Researcher: A tyrosine on one of the target's helices sits among the main contacts of this site, offering both a ring to pack against and a hydroxyl for hydrogen bonds. The target is a bacterial UVR domain-containing protein, and the binder is an 84-residue minibinder.

Target sequence: MSKDITPILEGWEYVPNEIVVRRIHGLDGRDKVQLRIDLGLMQMELDGRPDGQRPHGKESLLDYFEELLEEHIQRYGTDERFSLNADDLVELQREGIQYYHRYISLLHLGDYPRVIRDTERNLRLFDFVRQYAEDEDDKWAFDQYRPYVLMIRARAKGMLALERKEYTQALEAIREAIEEIEDFLREYVEEDSLEENNEIQVLREWAEQIERERPLTPRERLTRELEEAVRREEYEKAAKLRDQLRRLGTHED

Starting binder: SRRFRLYLRNDDGVSSFTLGNEDDVEEFASAASSSYKDSDKLFNFLKNFIDYLYFYFYYFGSDDDEDDAEEIFRLLFRFLFSLR

Computed backbone of the complex, before any changes:
């Protein structure tokens, strides 16, 4: 089998300033995702660890360390003295970056359930490191990306809801993410600086776009039509619309 | 227009920076060099940060921000390469 990747890249051009991603059917019968980079690609499994490896027999290094913690607690009755060393943190960070490249690629492909899975997996990683790393610089090396990961998860949750025309659910996913980002940032910035955060701004702008573009409910449509009829002094029409709105209210319990 | 804000940890806690122009990037570069005493750690942080920033602007940047983002990336890549 040739080691030359020319045939793999032929016709699949790298375009600077764009994300170029595809899903392929692998030779092992498993679908994979490929992210095009200059002079090559990143190939990742759709499920499990992105590189397809099973460290210490586990799906991921995070799973392995969580098992070590469980064994520690079973042996000593407490999580005291359990900690991650510098080498552990280097390898966990490399693994976190694999999941990041996968969820960014899957977001482009519109595979929102898998984006939610992988972003939640990295939030789990950030929580674990925050609890068991000893050095505050090491905790920050992971946690500094928490607002970004929360924003991407909210994007995926919101898009999934919008595909089902569940606009209220999309807006709730955004609101919850903003609250989580604010809660995180309050440890580091003044309250009046929260609105300067990039991720919060992106999420608020997207929520505003959703509100402007969603279809009106029957009640909202009738209310707008009533206001317009009154503004145009079409009072017979306004009375009919008011009656229709009253009937909606009597059936809404 | 939206200004990109980022955060660095130093001895006194977390500081915020805005990336909007060359002077901002130079201020960030100075602060990051002071925050990361180990040049390999700084290189790794910056490489990963540039990658995150790339996808951030792709998904969430406006068309009007495209030229400004390219200048910021050029300056950040210059900084990254100066570490090697």
């Amino acid at each position: 089998m040739s080691k030359d990747i020319t045939p793999i890249l032929e016709g699949w051009e790298y375009v600077p300033n764009e994300i170029v991603v595809r899903r392929i059917h692998g030779l092992d019968g498993r679908d994979k995702v490929q992210l095009r980079i200059d002079l090559g690609l990143m190939q990742m499994e759709l499920d499990g660890r992105p590189d397809g490896q099973r460290p210490h027999g586990k799906e991921s290094l995070l799973d392995y360390f969580e098992e070590l913690l469980e064994e520690h607690i079973q042996r000593y009755g407490t999580d005291e003295r359990f900690s991650l060393n510098a080498d552990d943190l280097v390898e966990l960070q490399r693994e976190g970056i694999q999941y990041y490249h996968r969820y960014i690629s899957l977001l482009h492909l519109g595979d929102y359930p898998r984006v939610i899975r992988d972003t939640e997996r990295n939030l789990r990683l950030f929580d674990f490191v925050r609890q068991y790393a000893e050095d505050e610089d090491d905790k920050w090396a992971f946690d500094q990306y928490r607002p970004y990961v929360l924003m991407i998860r909210a994007r995926a949750k919101g898009m999934l809801a919008l595909e089902r025309k569940e606009y209220t659910q999309a807006l709730e996913a955004i609101r919850e993410a903003i609250e989580e980002i604010e809660d995180f940032l309050r440890e580091y910035v003044e309250e009046d600086s929260l609105e300067e955060n990039n991720e919060i701004q992106v999420l608020r702008e997207w929520a505003e776009q959703i509100e402007r573009e969603r279809p009106l409910t029957p009640r909202e449509r009738l209310t707008r039509e009533l206001e317009e009829a009154v503004r145009r002094e079409e009072y017979e029409k306004a009375a009919k619309l008011r009656d229709q709105l009253r009937r909606l209210g009597t059936h809404e319990d | 227009s939206r200004r990109f804000r980022l955060y660095l940890r130093n001895d006194d806690g977390v500081s915020s920076f805005t990336l909007g122009n060359e002077d901002d990037v130079e201020e960030f570069a100075s602060a990051a060099s002071s925050s990361y005493k180990d040049s390999d750690k700084l290189f790794n942080f910056l490489k990963n940060f540039i990658d995150y920033l790339y996808f951030y602007f792709y998904y969430f940047g406006s068309d009007d921000d495209e030229d400004d983002a390219e200048e910021i990336f050029r300056l950040l890549f210059r900084f990254l390469f100066s570490l090697r």

How does the binder meet that tyrosine?

Modeller: That is target Y100, and the binder's second helix lies against it, presenting a row of aromatic side chains to the surrounding surface. The binder's strands reach target W140 and N198. Everything said here about structures and binding outcomes comes from computed predictions, with nothing measured.

Researcher: Binder D51, in the second helix, rests against target Y100 and hydrogen-bonds to it and H101. What does D51L do?

Modeller: It is predicted to diminish binding sharply. No reliable pose emerges, so the new contacts are unknown, but leucine cannot make aspartate's side-chain hydrogen bonds, which may be the cost.

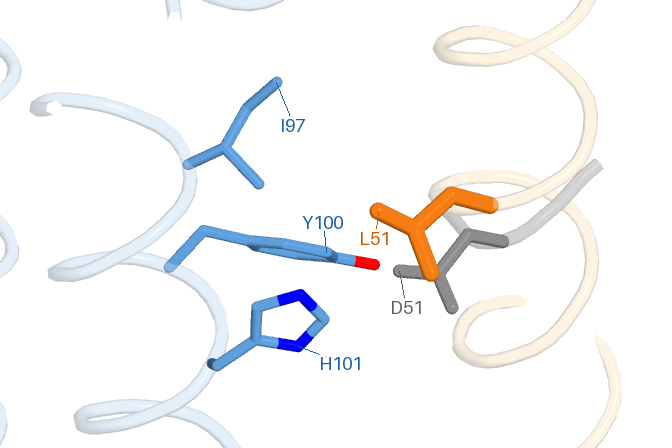
D51L beside target I97, Y100 and H101, with the old side chain gray, the new one orange and target residues blue. Throughout, dashed lines are the polar contacts of just the one model drawn; the discussion ignores those that don't recur across predictions.

Researcher: What about F4M? That phenylalanine, on the binder's first strand, lies against target N198.

Modeller: The variant ranks far lower, and its placement is uncertain. A flat, rigid ring may support this strand against the target in a way that flexible methionine cannot.

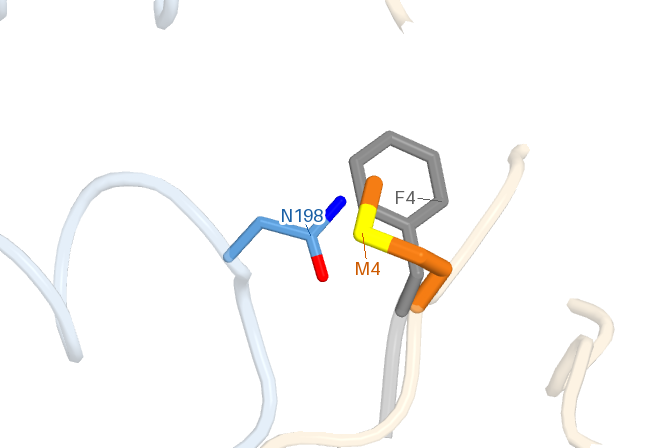
F4M with target N198.

Researcher: D51E+Y54E lengthens the acid facing target Y100 and H101. It also replaces binder Y54, which touches target N17 and hydrogen-bonds to the backbone of N17 and E18. How does it fare?

Modeller: The calculation strongly disfavors it. E51 keeps a hydrogen bond to H101 but loses Y100, and E54 only grazes N17, although binder F55 gains contact with Y100. The longer acid may fit poorly, but the effects of the two changes cannot be separated here.

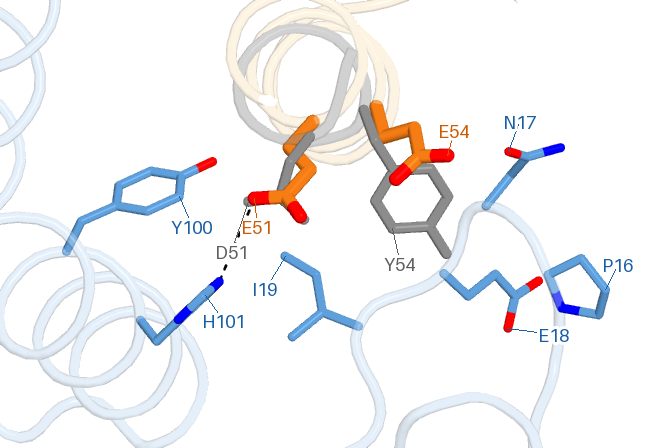
D51E+Y54E with target P16, N17, E18, I19, Y100 and H101.

Researcher: D51F+Y56T replaces the same aspartate along with binder Y56, which nestles among target Y148, M151, N198 and V202. What happens?

Modeller: By the model, this variant is far less likely to bind, and it has no dependable pose. Losing the aspartate's polar contacts could hurt, as could putting small threonine where a ring filled the space.

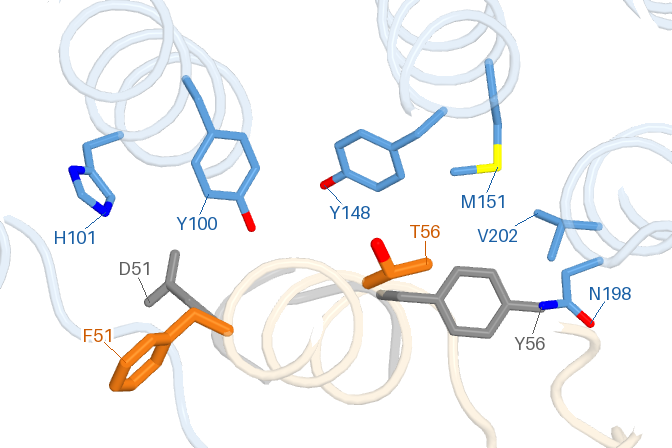
D51F+Y56T with target Y100, H101, Y148, M151, N198 and V202.

Researcher: Further along that helix, binder F60 touches target M151, I152 and V202. And F60L?

Modeller: It ranks far below the parent, with no trustworthy placement. Leucine is still hydrophobic, so this patch probably needs the ring's size or shape too.

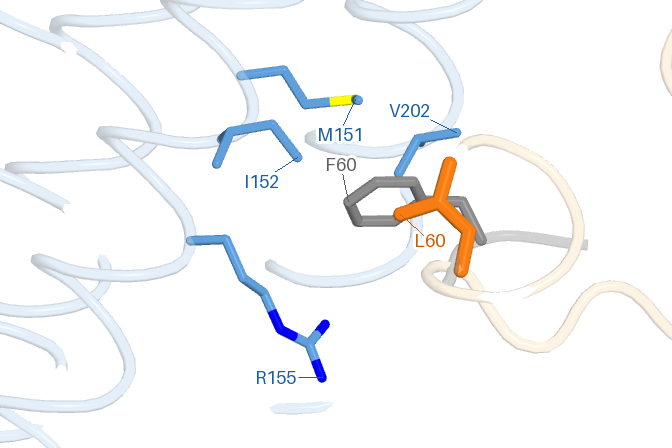
F60L with target M151, I152, R155 and V202.

Researcher: Binder Y52 sits among target Y100, Y145 and Y148, with backbone hydrogen bonds to Y100 and Y148. What comes of Y52R?

Modeller: A large drop in binding is predicted. Arginine still touches those tyrosines and adds a hydrogen bond to target Y103, but the bond to Y148 goes, as do those from binder D51 and Y58 to target H101 and H108. A flexible, charged side chain may seat the helix less well in this aromatic cluster.

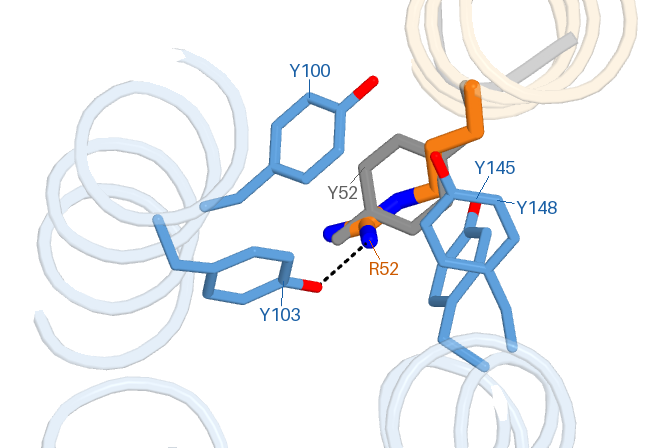
Y52R with target Y100, Y103, Y145 and Y148.

Researcher: Binder R2, in a loop at the start of the chain, forms a salt bridge with target E205. How does R2M compare?

Modeller: It is predicted to boost binding and becomes the parent. M2 makes no lasting contact with the target, so the contacts don't explain the gain. A salt bridge near a mobile chain end may simply be worth little.

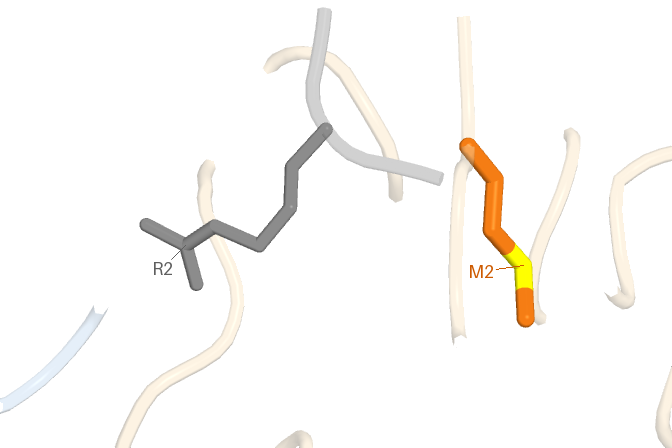
R2M, with the old binder laid onto the new pose and no target residue close enough to draw.

Researcher: On that parent, Y56S+F60Y changes both binder rings around target M151 and V202. What is the result?

Modeller: The pair is heavily disfavored by the calculation, which cannot place it with confidence. Serine may leave a gap, and the added hydroxyl at position 60 may sit badly on a nonpolar patch. Either could be responsible.

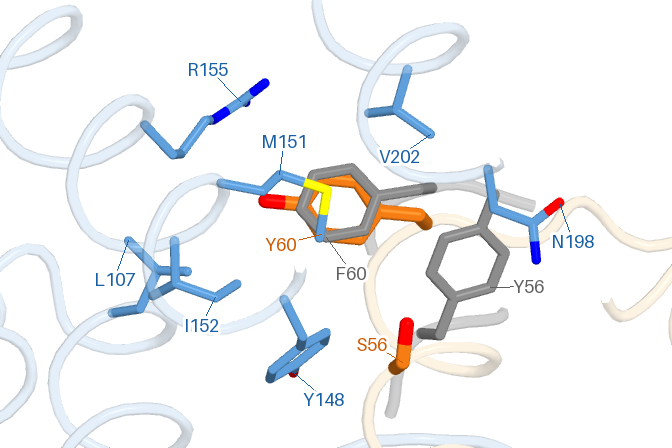
Y56S+F60Y with target L107, Y148, M151, I152, R155, N198 and V202.

Researcher: Consider R5I+A69R. Binder R5, on the first strand, leans on target E196, forms a salt bridge with it and has a backbone hydrogen bond to N198. Binder A69, in the third helix, has no steady target contact.

Modeller: This variant ranks higher, so both changes join R2M in the parent. I5 keeps the backbone bond and gives up E196, while R69 makes no persistent contact. Isoleucine's preference for strands might help, as might arginine on a helix surface, but neither change is isolated.

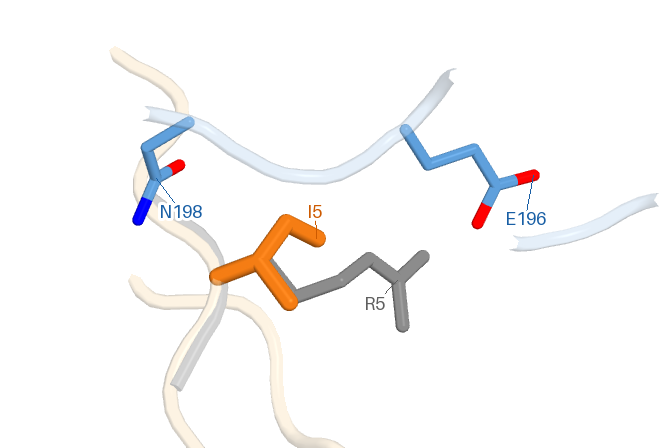
R5I with target E196 and N198.

Researcher: What about R3K+Y56F? Binder R3, in the opening loop, brushes target E196 and N198, and Y56 still meets target Y148, M151, N198 and V202.

Modeller: It ranks about level with the parent, which stays. Both new residues keep the old contacts, suggesting that position 56 works through its ring and can spare the hydroxyl.

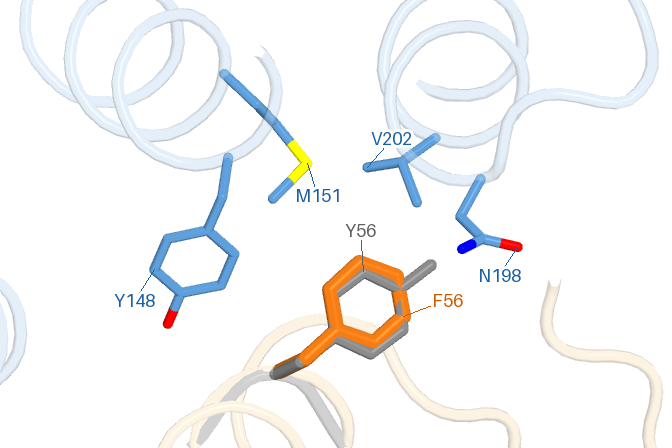
Y56F with target Y148, M151, N198 and V202.

Researcher: In this parent, binder D51 still hydrogen-bonds to target Y100 and H101. What does D51L do here?

Modeller: It leaves the design less likely to bind, by the model. Leucine lies against Y100 and keeps the backbone bond, but the side-chain hydrogen bonds vanish. A new salt bridge from binder K41 to target D138 and contact between binder F55 and Y100 apparently don't make up for them.

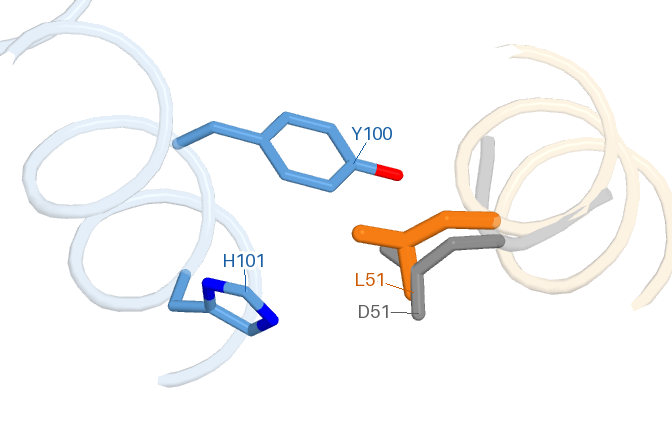
D51L with target Y100 and H101.

Researcher: F45Q+Y58A alters two sites in the second helix. Binder F45 skims target Q144 and Y145, while Y58 touches target E18, I19 and H108, hydrogen-bonding to the histidine. Where does it rank?

Modeller: About the same, so it isn't carried forward. Q45 hydrogen-bonds to target Q93, and A58 keeps E18 and I19 but loses H108. Nearby, binder Y54 trades its bond to E18 for one to target Y14, binder F55 gains target L35, and binder Y56 loses target V202. The gains and losses may cancel.

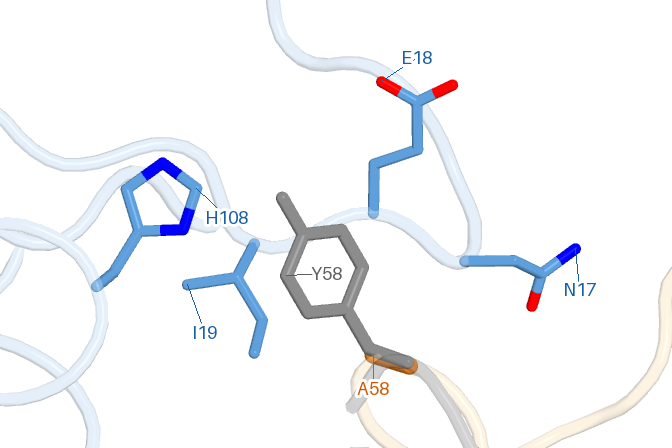
Y58A with target N17, E18, I19 and H108.

Researcher: M2R+Y59L restores arginine where M2 has no steady contact. It also replaces binder Y59, which lies against target I19, I104, L107 and H108 and hydrogen-bonds to the backbone of I104 and H108. What follows?

Modeller: It is predicted to diminish binding greatly. R2 regains target E205 and touches Q201, while L59 keeps only I19 and L107. Losing tyrosine's reach and hydroxyl probably matters, but the variant also reverses a favored change, so Y59L cannot take all the blame.

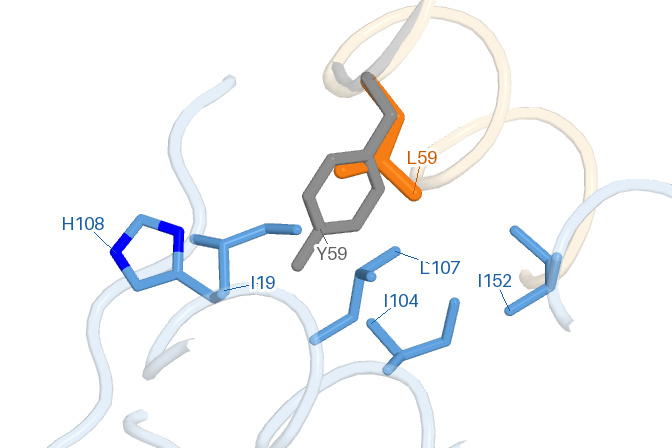
Y59L with target I19, I104, L107, H108 and I152.

Researcher: And I5M+Y56R? Binder I5 has the backbone bond to target N198, and Y56 occupies the patch around target Y148 and M151.

Modeller: That ranks far lower, and no convincing pose appears. A charge in that largely nonpolar patch is a plausible cause, though methionine on the strand may contribute.

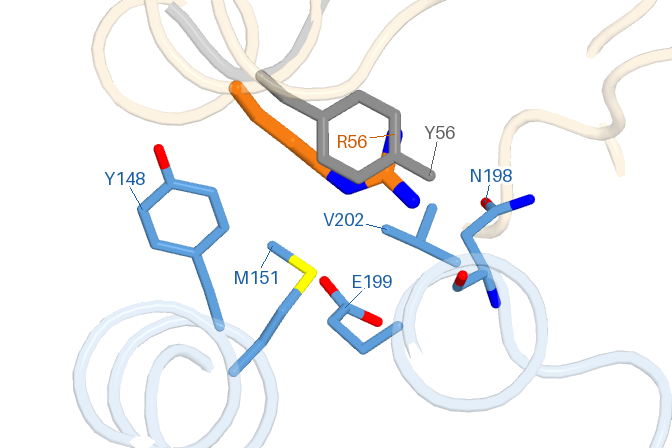
Y56R with target Y148, M151, N198, E199 and V202.

Researcher: R3K+Y54K changes the arginine that brushes target E196 and N198, and the tyrosine bonded to the target backbone at N17 and E18. How does it do?

Modeller: The calculation has no clear preference, and the parent stands. K3 keeps its light contacts, K54 has no stable partner, and binder Y56 loses target V202. The bonds from Y54 to that target loop seem dispensable.

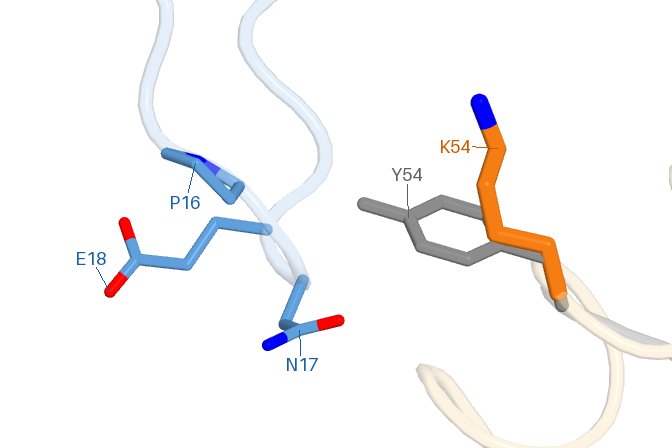
Y54K with target P16, N17 and E18.

Researcher: In the second helix, binder N44 just reaches target Q93, and F49 just reaches target Y145. What does N44Q+F49L do?

Modeller: Predicted binding is essentially unchanged, and the parent is kept. Neither new residue holds a target contact, which fits both positions being peripheral.

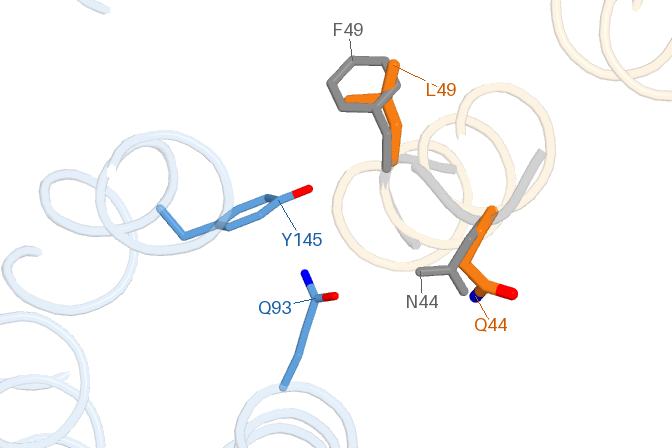
N44Q+F49L with target Q93 and Y145.

Researcher: Binder V14, on the second strand, touches target W140 and Y188, and binder F55 touches target I19 and I104. What about V14L+F55L?

Modeller: By the model, it is much less likely to bind. Both leucines keep those partners, and L55 adds target Y100. However, binder Y7 loses W140, and binder D51 loses its side-chain bonds to target Y100 and H101. Either altered shape may be shifting neighbors out of position.

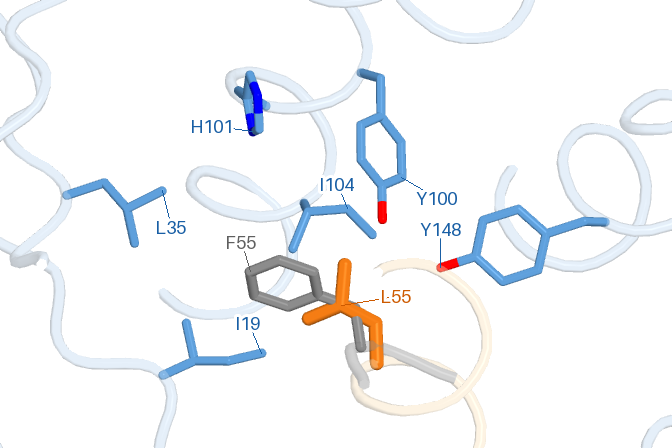
F55L with target I19, L35, Y100, H101, I104 and Y148.

Researcher: Y54K+Y56F replaces the binder tyrosine at target N17 and E18 together with the one at target Y148, M151, N198 and V202. How does that pairing compare?

Modeller: It ranks alongside the parent and isn't adopted. K54 lets go of the loop, while F56 retains the packing. This again suggests that neither hydroxyl is essential.

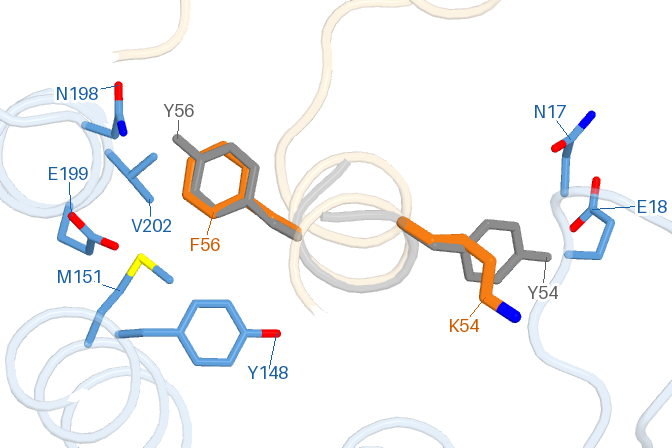
Y54K+Y56F with target N17, E18, Y148, M151, N198, E199 and V202.

Researcher: Which design is best overall?

Modeller: The one carrying R2M+R5I+A69R. It ranks far higher than the start, and its interface is predicted with confidence.

Final binder: SMRFILYLRNDDGVSSFTLGNEDDVEEFASAASSSYKDSDKLFNFLKNFIDYLYFYFYYFGSDDDEDDREEIFRLLFRFLFSLR

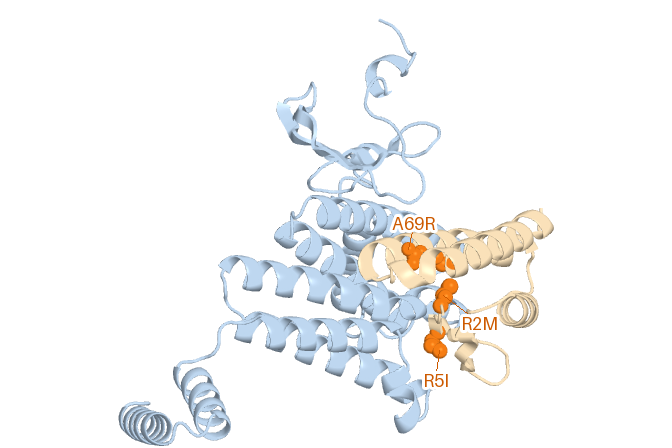
The whole final complex, with the target pale blue, the binder pale orange and the side chains changed by R2M+R5I+A69R as orange spheres.

Researcher: So what does this target want from a binder?

Modeller: The predictions favor an aromatic helix face with a short acid beside it. On the binder, that means aspartate at 51 to hydrogen-bond with target Y100 and H101, tyrosine at 52 among the target's tyrosines, and phenylalanine at 60 against target M151, I152 and V202. Position 56 accepts tyrosine or phenylalanine. Binder F55 and Y59, near target I19 and I104, also look worth keeping, though the evidence at 55, 56 and 59 comes from paired changes.

On the first strand, the calculation favors phenylalanine at 4 against target N198, and the best design keeps the backbone bond from position 5 while doing without the salt bridges to target E196 and E205. Binder Y7, R9 and V14 cover target W140, but their individual importance is untested. Binder positions 3, 44, 45, 49, 54 and 58 tolerate the pairs that ranked level.

The predictions argue against replacing binder D51, trading the central rings for small, aliphatic or charged side chains, or assuming that one hydrophobic residue can stand in for another.